Interviewer: The target is a bacterial DUF2442 domain-containing protein: MYWDVVEARVVDHLEFMVTFADGLTGRVRMLPSHLRGVFEKLQEPAVFSQLSVVDGFVSWPGELDLAPDAMYDEIKQNGVWVLS

The starting antibody Fv, numbered sequentially along each chain, is: VH: EVQLVQSGAEVKKPGESLKISCKGSGYTFTEHAIGWVRQMPGKGLEWMGMIVPVVDDYYYSEKFKVQVTISADKSISTAYLQWSSLKASDTAMYYCARRYELGLLGFAYWGQGTLVTVSS VL: DIVMTQTPLSLSVTPGQPASISCRSSQSLYVSDGNNALHWYLQKPGQSPQLLIYEASNRLSGVPDRFSGSGSGTDFTLKISRVEAEDVGVYYCMQYYQITLTFGQGTKVEIK

Designer: All structures and outcomes here are computed, not measured by experiment.

Interviewer: Is the heavy-chain Y59R+L104D variant expected to keep, gain or lose binding?

Designer: Likely to lose it. Heavy-chain Tyr59 lies against target Arg9 and Val11, hydrogen-bonding to Arg9 and the Val10 backbone, while heavy-chain Leu104 only grazes the target. The variant has no reliable pose. An arginine beside Arg9 may be repelled, but either substitution could be responsible.

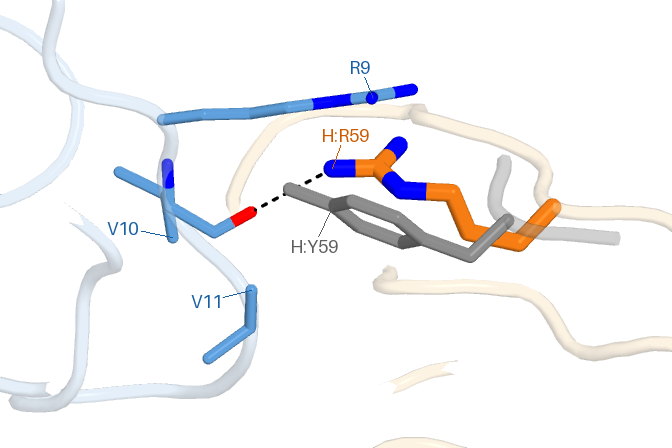
Heavy-chain Y59R is shown with the old side chain gray, the new one orange, and target Arg9, Val10 and Val11 blue. The close-ups each come from a single predicted structure, whose polar contacts are dashed; the discussion ignores those that don't recur across predictions.

Interviewer: Would ordering heavy-chain A33H+R99E give me a better predicted binder?

Designer: No, a worse one is predicted. The heavy-chain Ala33 backbone hydrogen-bonds to target Asp12, and heavy-chain Arg99 forms salt bridges with target Asp12 and Glu15. The new contacts are uncertain, but glutamate could repel those acids, and histidine could crowd Asp12.

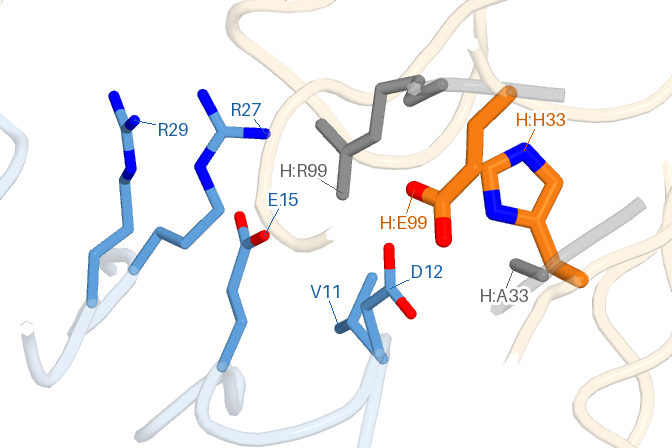
Heavy-chain A33H+R99E is shown with target Asp12, Glu15, Arg27 and Arg29.

Interviewer: Weaker or stronger: the binder with heavy-chain E31R?

Designer: Neither, as modelled. Arginine keeps glutamate's contact with target Pro45 and adds hydrogen bonds to the target backbone at His13 and Gln43. Extra packing appears elsewhere too, yet these additions bring no clear advantage.

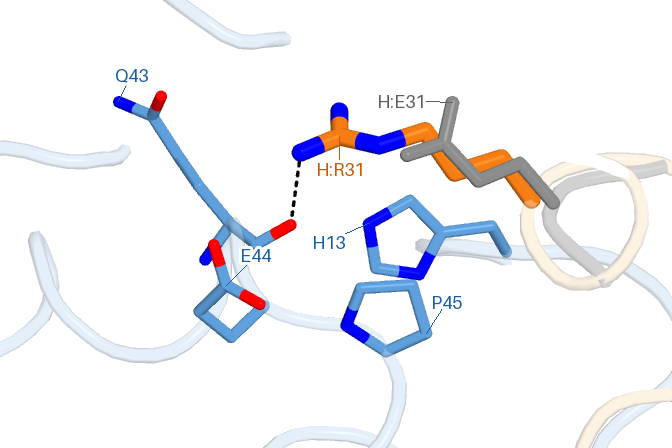
Heavy-chain E31R is shown with target His13, Gln43 and Pro45.

Interviewer: Should heavy-chain E101R+L102G keep, gain or lose binding?

Designer: It is predicted to lose binding. Heavy-chain Glu101 hydrogen-bonds through its backbone to target Arg29, while its neighbour Leu102 has no consistent partner. Without a dependable pose, I can only infer that arginine repels Arg29 or that glycine loosens the CDR-H3 loop.

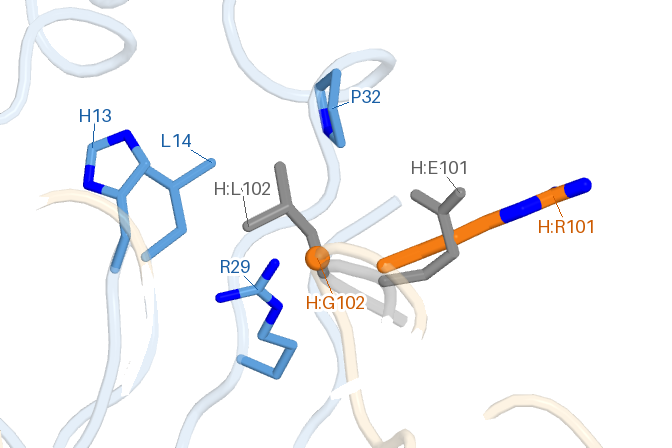
Heavy-chain E101R+L102G is shown with target Arg29 and Pro32.

Interviewer: Would heavy-chain V55A + light-chain Y97F give me a better binder?

Designer: No, an equivalent one is expected. Heavy-chain Ala55 still touches target Val10 but no longer reaches Ser49. Light-chain Phe97 keeps its backbone hydrogen bond to target Arg27 and trades tyrosine's bond to the Asn78 backbone for packing against Asn78 and Gly79. The hydroxyl therefore looks dispensable.

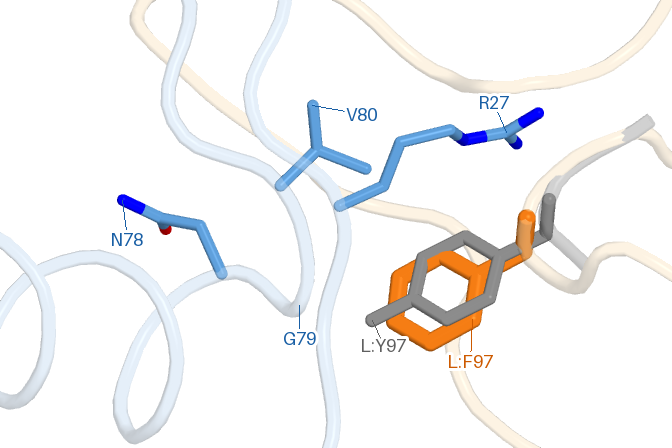
Light-chain Y97F is shown with target Arg27, Asn78 and Gly79.

Interviewer: Weaker or stronger with heavy-chain E31D + light-chain Y97L?

Designer: Stronger, by prediction, and both substitutions enter the parent sequence. Heavy-chain Asp31 stays against target Pro45. Light-chain Leu97 gives up the bond to target Asn78, keeps its backbone bond to Arg27 and settles against Val80. Leucine plausibly suits that nonpolar strand residue, though neither substitution is isolated. Elsewhere, heavy-chain Val54 now meets target Ser49, and light-chain Asp33 meets target Val82.

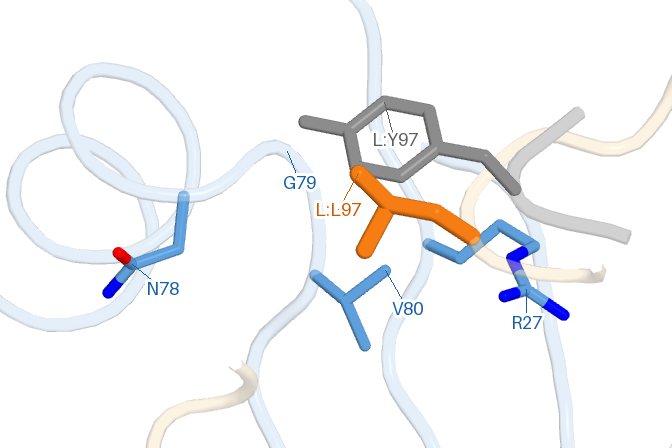
Light-chain Y97L is shown with target Arg27, Asn78 and Val80.

Interviewer: Is heavy-chain L105F expected to keep, gain or lose binding?

Designer: Likely to gain it, so it joins the parent sequence. Leucine has no lasting contact here, whereas phenylalanine rests against target Glu15 and Arg29, probably covering the hydrocarbon parts of their side chains. The light-chain Gln98 backbone also gains a hydrogen bond to target Arg27.

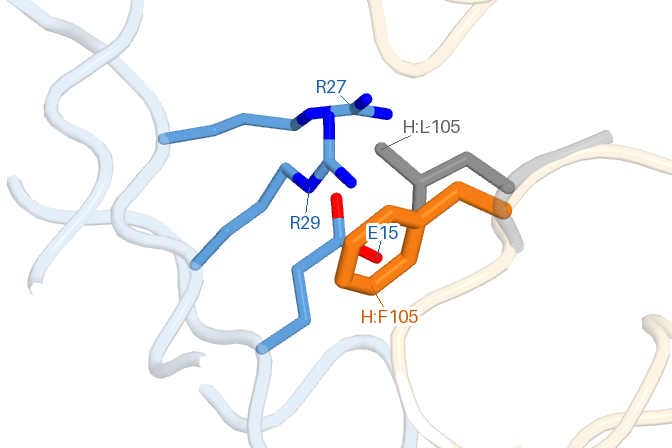
Heavy-chain L105F is shown with target Glu15, Arg27 and Arg29.

Interviewer: Would ordering heavy-chain Y59P+F105L improve on what I have now?

Designer: No, a far worse binder is predicted, with no trustworthy pose. Restoring leucine undoes the preceding gain. Proline removes the ring lying on target Arg9 and Val11 and the hydroxyl that bonds to the Val10 backbone, and it may also distort the heavy-chain backbone.

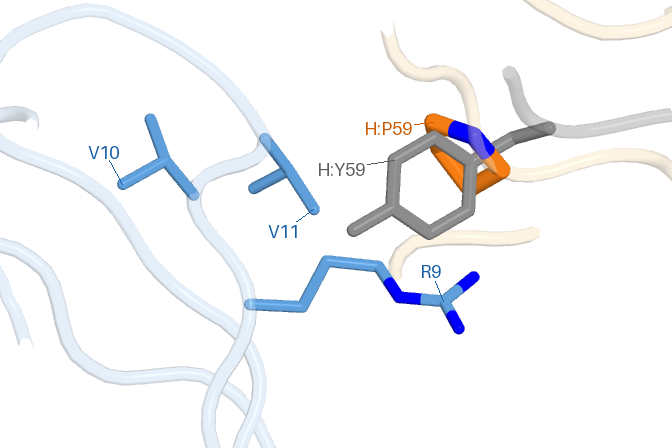
Heavy-chain Y59P is shown with target Arg9, Val10 and Val11.

Interviewer: Weaker or stronger: heavy-chain V52M + light-chain D33W?

Designer: Much weaker, as computed. Heavy-chain Val52 fits against target Val10 and Val11, and light-chain Asp33 against target Val82. Both replacements are larger and may overfill those spaces, but the variant cannot be placed reliably enough to tell.

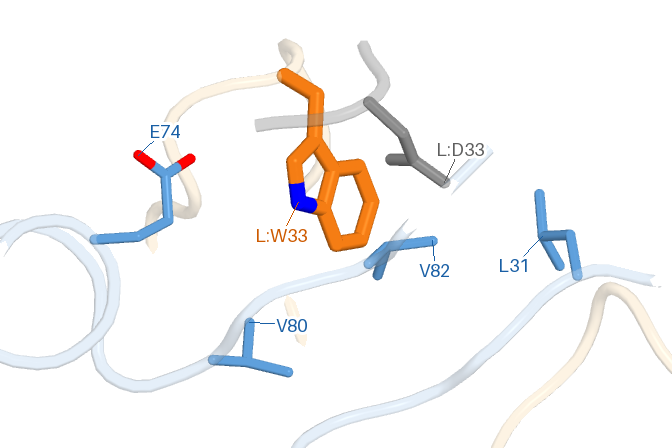
Light-chain D33W is shown with target Leu31, Glu74, Val80 and Val82.

Interviewer: Should heavy-chain R99T + light-chain E55D keep, gain or lose binding?

Designer: A large loss is predicted. In the parent sequence, heavy-chain Arg99 forms a salt bridge with target Asp12 and bonds to the His13 backbone, while light-chain Glu55 pairs with target Arg29. No convincing pose emerges. Threonine lacks the charge and aspartate may lack the reach, so both pairings could fail.

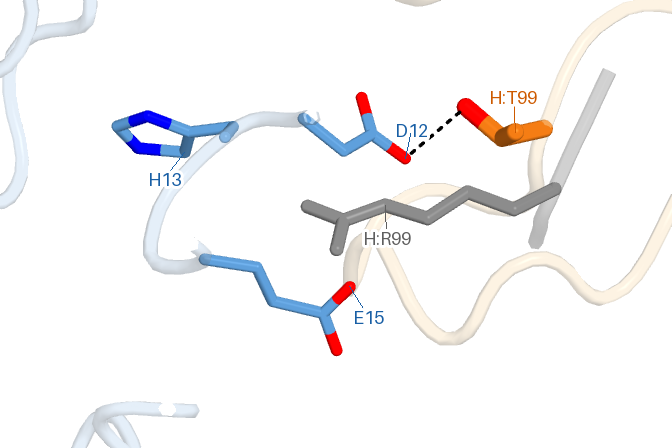
Heavy-chain R99T is shown with target Asp12, His13 and Glu15.

Interviewer: Would heavy-chain D31R + light-chain I99L be a better binder to order?

Designer: No, it is modelled as worse. Heavy-chain Arg31 retains the contact with target Pro45, touches His13 and bonds to the Gln43 backbone. Light-chain Leu99 meets target Val11 and Met17, just as isoleucine does. These contacts do not explain the decline.

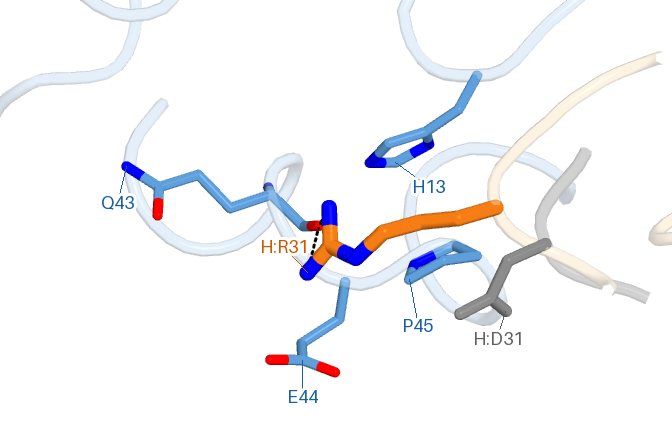
Heavy-chain D31R is shown with target His13, Gln43 and Pro45.

Interviewer: Weaker or stronger with heavy-chain Y59W?

Designer: Neither, by prediction, so tyrosine stays. Tryptophan still covers target Arg9 and Val11 and reaches Met17, but loses the hydrogen bond to the Val10 backbone. The bond from light-chain Gln98 to target Arg27 also disappears. Broader packing may offset those losses.

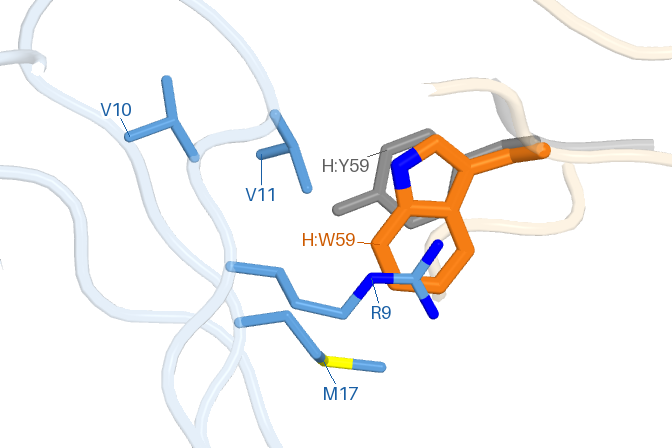
Heavy-chain Y59W is shown with target Arg9, Val10, Val11 and Met17.

Interviewer: Is heavy-chain D57E+L102I expected to keep, gain or lose binding?

Designer: Likely to lose a great deal. Heavy-chain Asp57 forms a salt bridge with target Arg9, and heavy-chain Leu102 now leans on target Pro32. The variant's pose is unresolved. Since both substitutions preserve chemical character, side-chain length or branching probably matters at one or both sites.

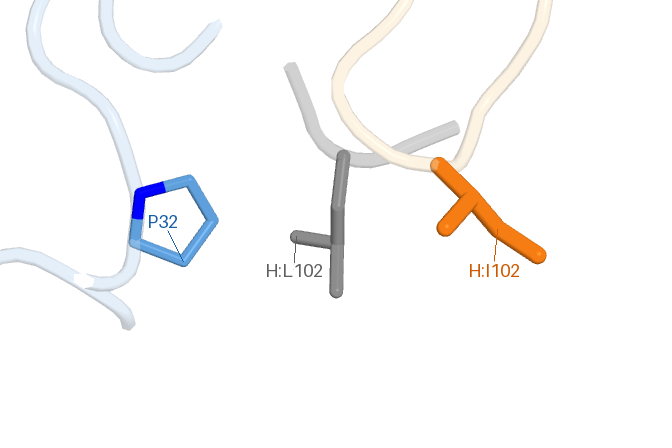
Heavy-chain L102I is shown with target Pro32.

Interviewer: Would ordering heavy-chain A33S+F105S give me a better binder?

Designer: Yes, a better one is predicted, and it becomes the parent sequence. Heavy-chain Ser33 keeps alanine's contacts with target Asp12 and adds a hydrogen bond to the Val11 backbone. Heavy-chain Ser105 replaces ring packing against target Glu15 and Arg29 with hydrogen bonds to Glu15 and Arg27, while heavy-chain Leu102 eases off target Pro32. Small hydroxyl-bearing side chains seem to suit these polar partners, though the credit cannot be divided.

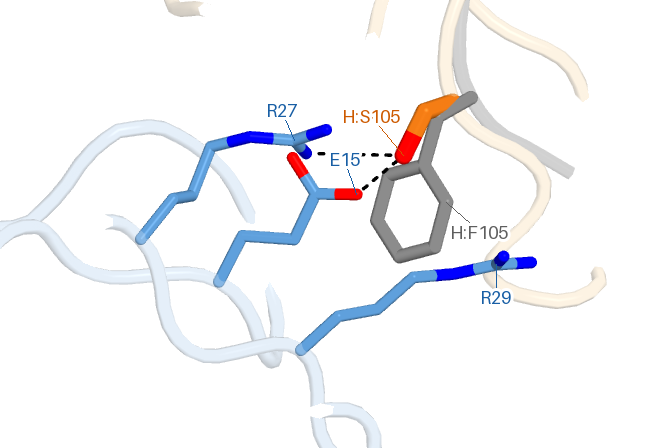
Heavy-chain F105S is shown with target Glu15, Arg27 and Arg29.

Interviewer: Weaker or stronger: the binder with heavy-chain D57I?

Designer: Far weaker, as modelled. The salt bridge to target Arg9 vanishes, and isoleucine finds no stable partner. The neighbouring heavy-chain Tyr58 also loses its backbone bond to Arg9. Because this substitution comes alone, it points directly to the value of aspartate, probably through its charge.

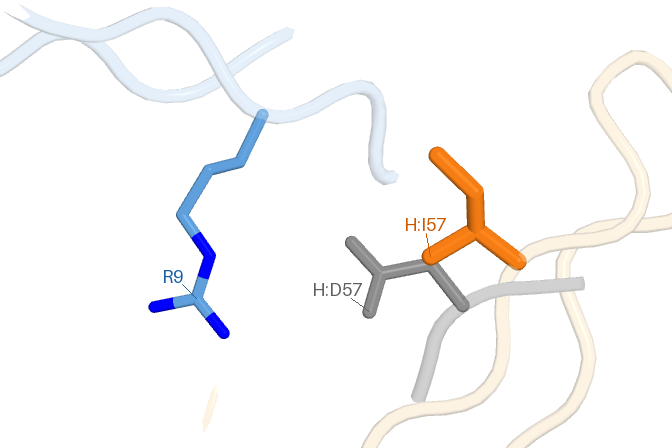
Heavy-chain D57I is shown with target Arg9.

Interviewer: Should heavy-chain L102G + light-chain D33N keep, gain or lose binding?

Designer: It is expected to lose heavily. Heavy-chain Leu102 only brushes target Pro32, and light-chain Asp33 sits against target Val82. The variant has no reliable pose, and those modest contacts hardly explain the drop. A floppier loop or the lost charge might contribute.

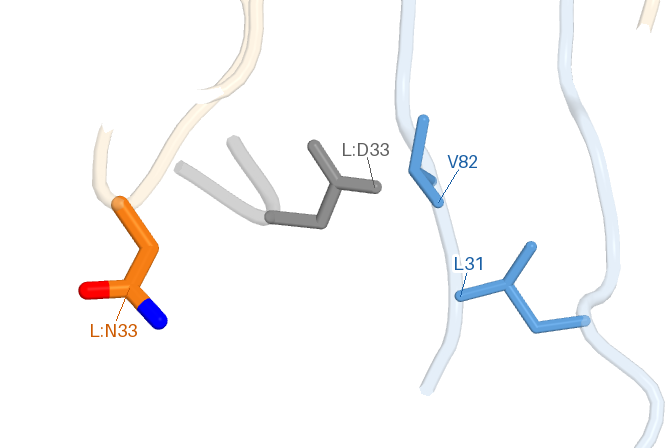
Light-chain D33N, laid onto the parent sequence's pose, is shown with target Leu31 and Val82.

Interviewer: Would heavy-chain R99G+S105L give me a better binder than I have now?

Designer: No, a worse one is predicted. Glycine loses arginine's salt bridges to target Asp12 and Glu15 and its hold on His13. Leucine touches target Arg27 but cannot make serine's hydrogen bonds, and the heavy-chain Gly103 backbone lets go of target Arg29. Nonpolar contact seems a poor exchange for this polar network.

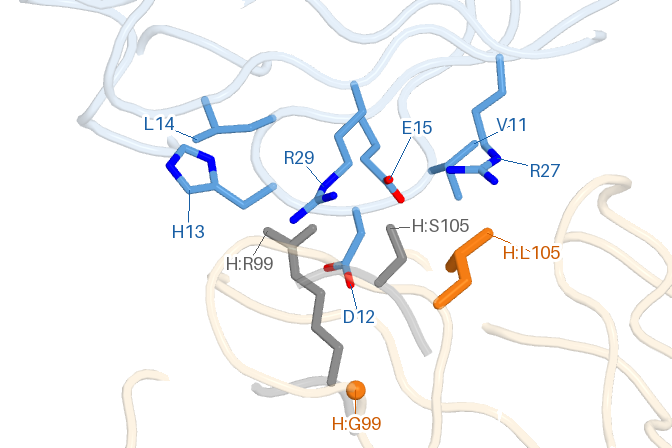
Heavy-chain R99G+S105L is shown with target Asp12, His13, Glu15, Arg27 and Arg29.

Interviewer: Weaker or stronger with heavy-chain S33T + light-chain D33N?

Designer: Much weaker, by prediction. Heavy-chain Thr33 keeps serine's bonds to target Val11 and Asp12, and light-chain Asn33 still touches target Val82, so the contacts offer no explanation. Both variants containing light-chain D33N fare badly, which casts suspicion on it without isolating it.

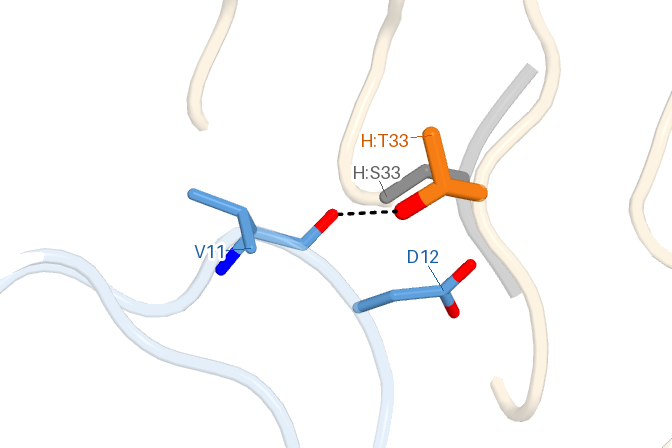
Heavy-chain S33T is shown with target Val11 and Asp12.

Interviewer: Which variant comes out best overall?

Designer: The one carrying heavy-chain E31D+A33S+L105S and light-chain Y97L relative to the start. It is predicted to bind far better than the starting antibody, with moderate confidence in the modelled interface.

Its sequence is: VH: EVQLVQSGAEVKKPGESLKISCKGSGYTFTDHSIGWVRQMPGKGLEWMGMIVPVVDDYYYSEKFKVQVTISADKSISTAYLQWSSLKASDTAMYYCARRYELGLSGFAYWGQGTLVTVSS VL: DIVMTQTPLSLSVTPGQPASISCRSSQSLYVSDGNNALHWYLQKPGQSPQLLIYEASNRLSGVPDRFSGSGSGTDFTLKISRVEAEDVGVYYCMQYLQITLTFGQGTKVEIK

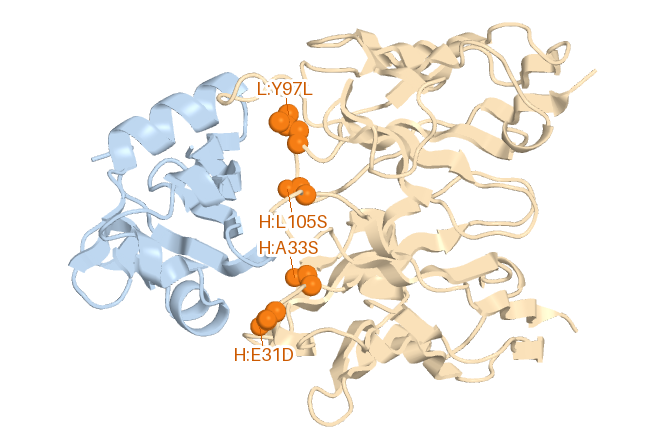
The whole final complex is shown with the target pale blue, the binder pale orange, and side chains that differ from the start as orange spheres.

Interviewer: What does this target want from a binder?

Designer: Along the target strand from Arg9 to Asp12, the predictions favor heavy-chain Asp57 to pair with Arg9, an aromatic ring at heavy-chain 59, and compact residues such as heavy-chain Ser33 and Val52. For the charged patch of target Asp12, Glu15, Arg27 and Arg29, they favor heavy-chain Arg99 and light-chain Glu55. Heavy-chain 105 does better engaging that patch with phenylalanine, or with serine alongside Ser33, than with leucine.

Nonpolar contacts complete the modelled interface: light-chain Leu97 on target Val80, and light-chain Ile99 on target Val11 and Met17. The predictions also favor keeping light-chain Asp33, and avoiding broken salt bridges, proline or arginine at heavy-chain 59, and new glycines in CDR-H3. Most of those cautions come from paired substitutions, and the most direct is to keep heavy-chain Asp57 opposite target Arg9.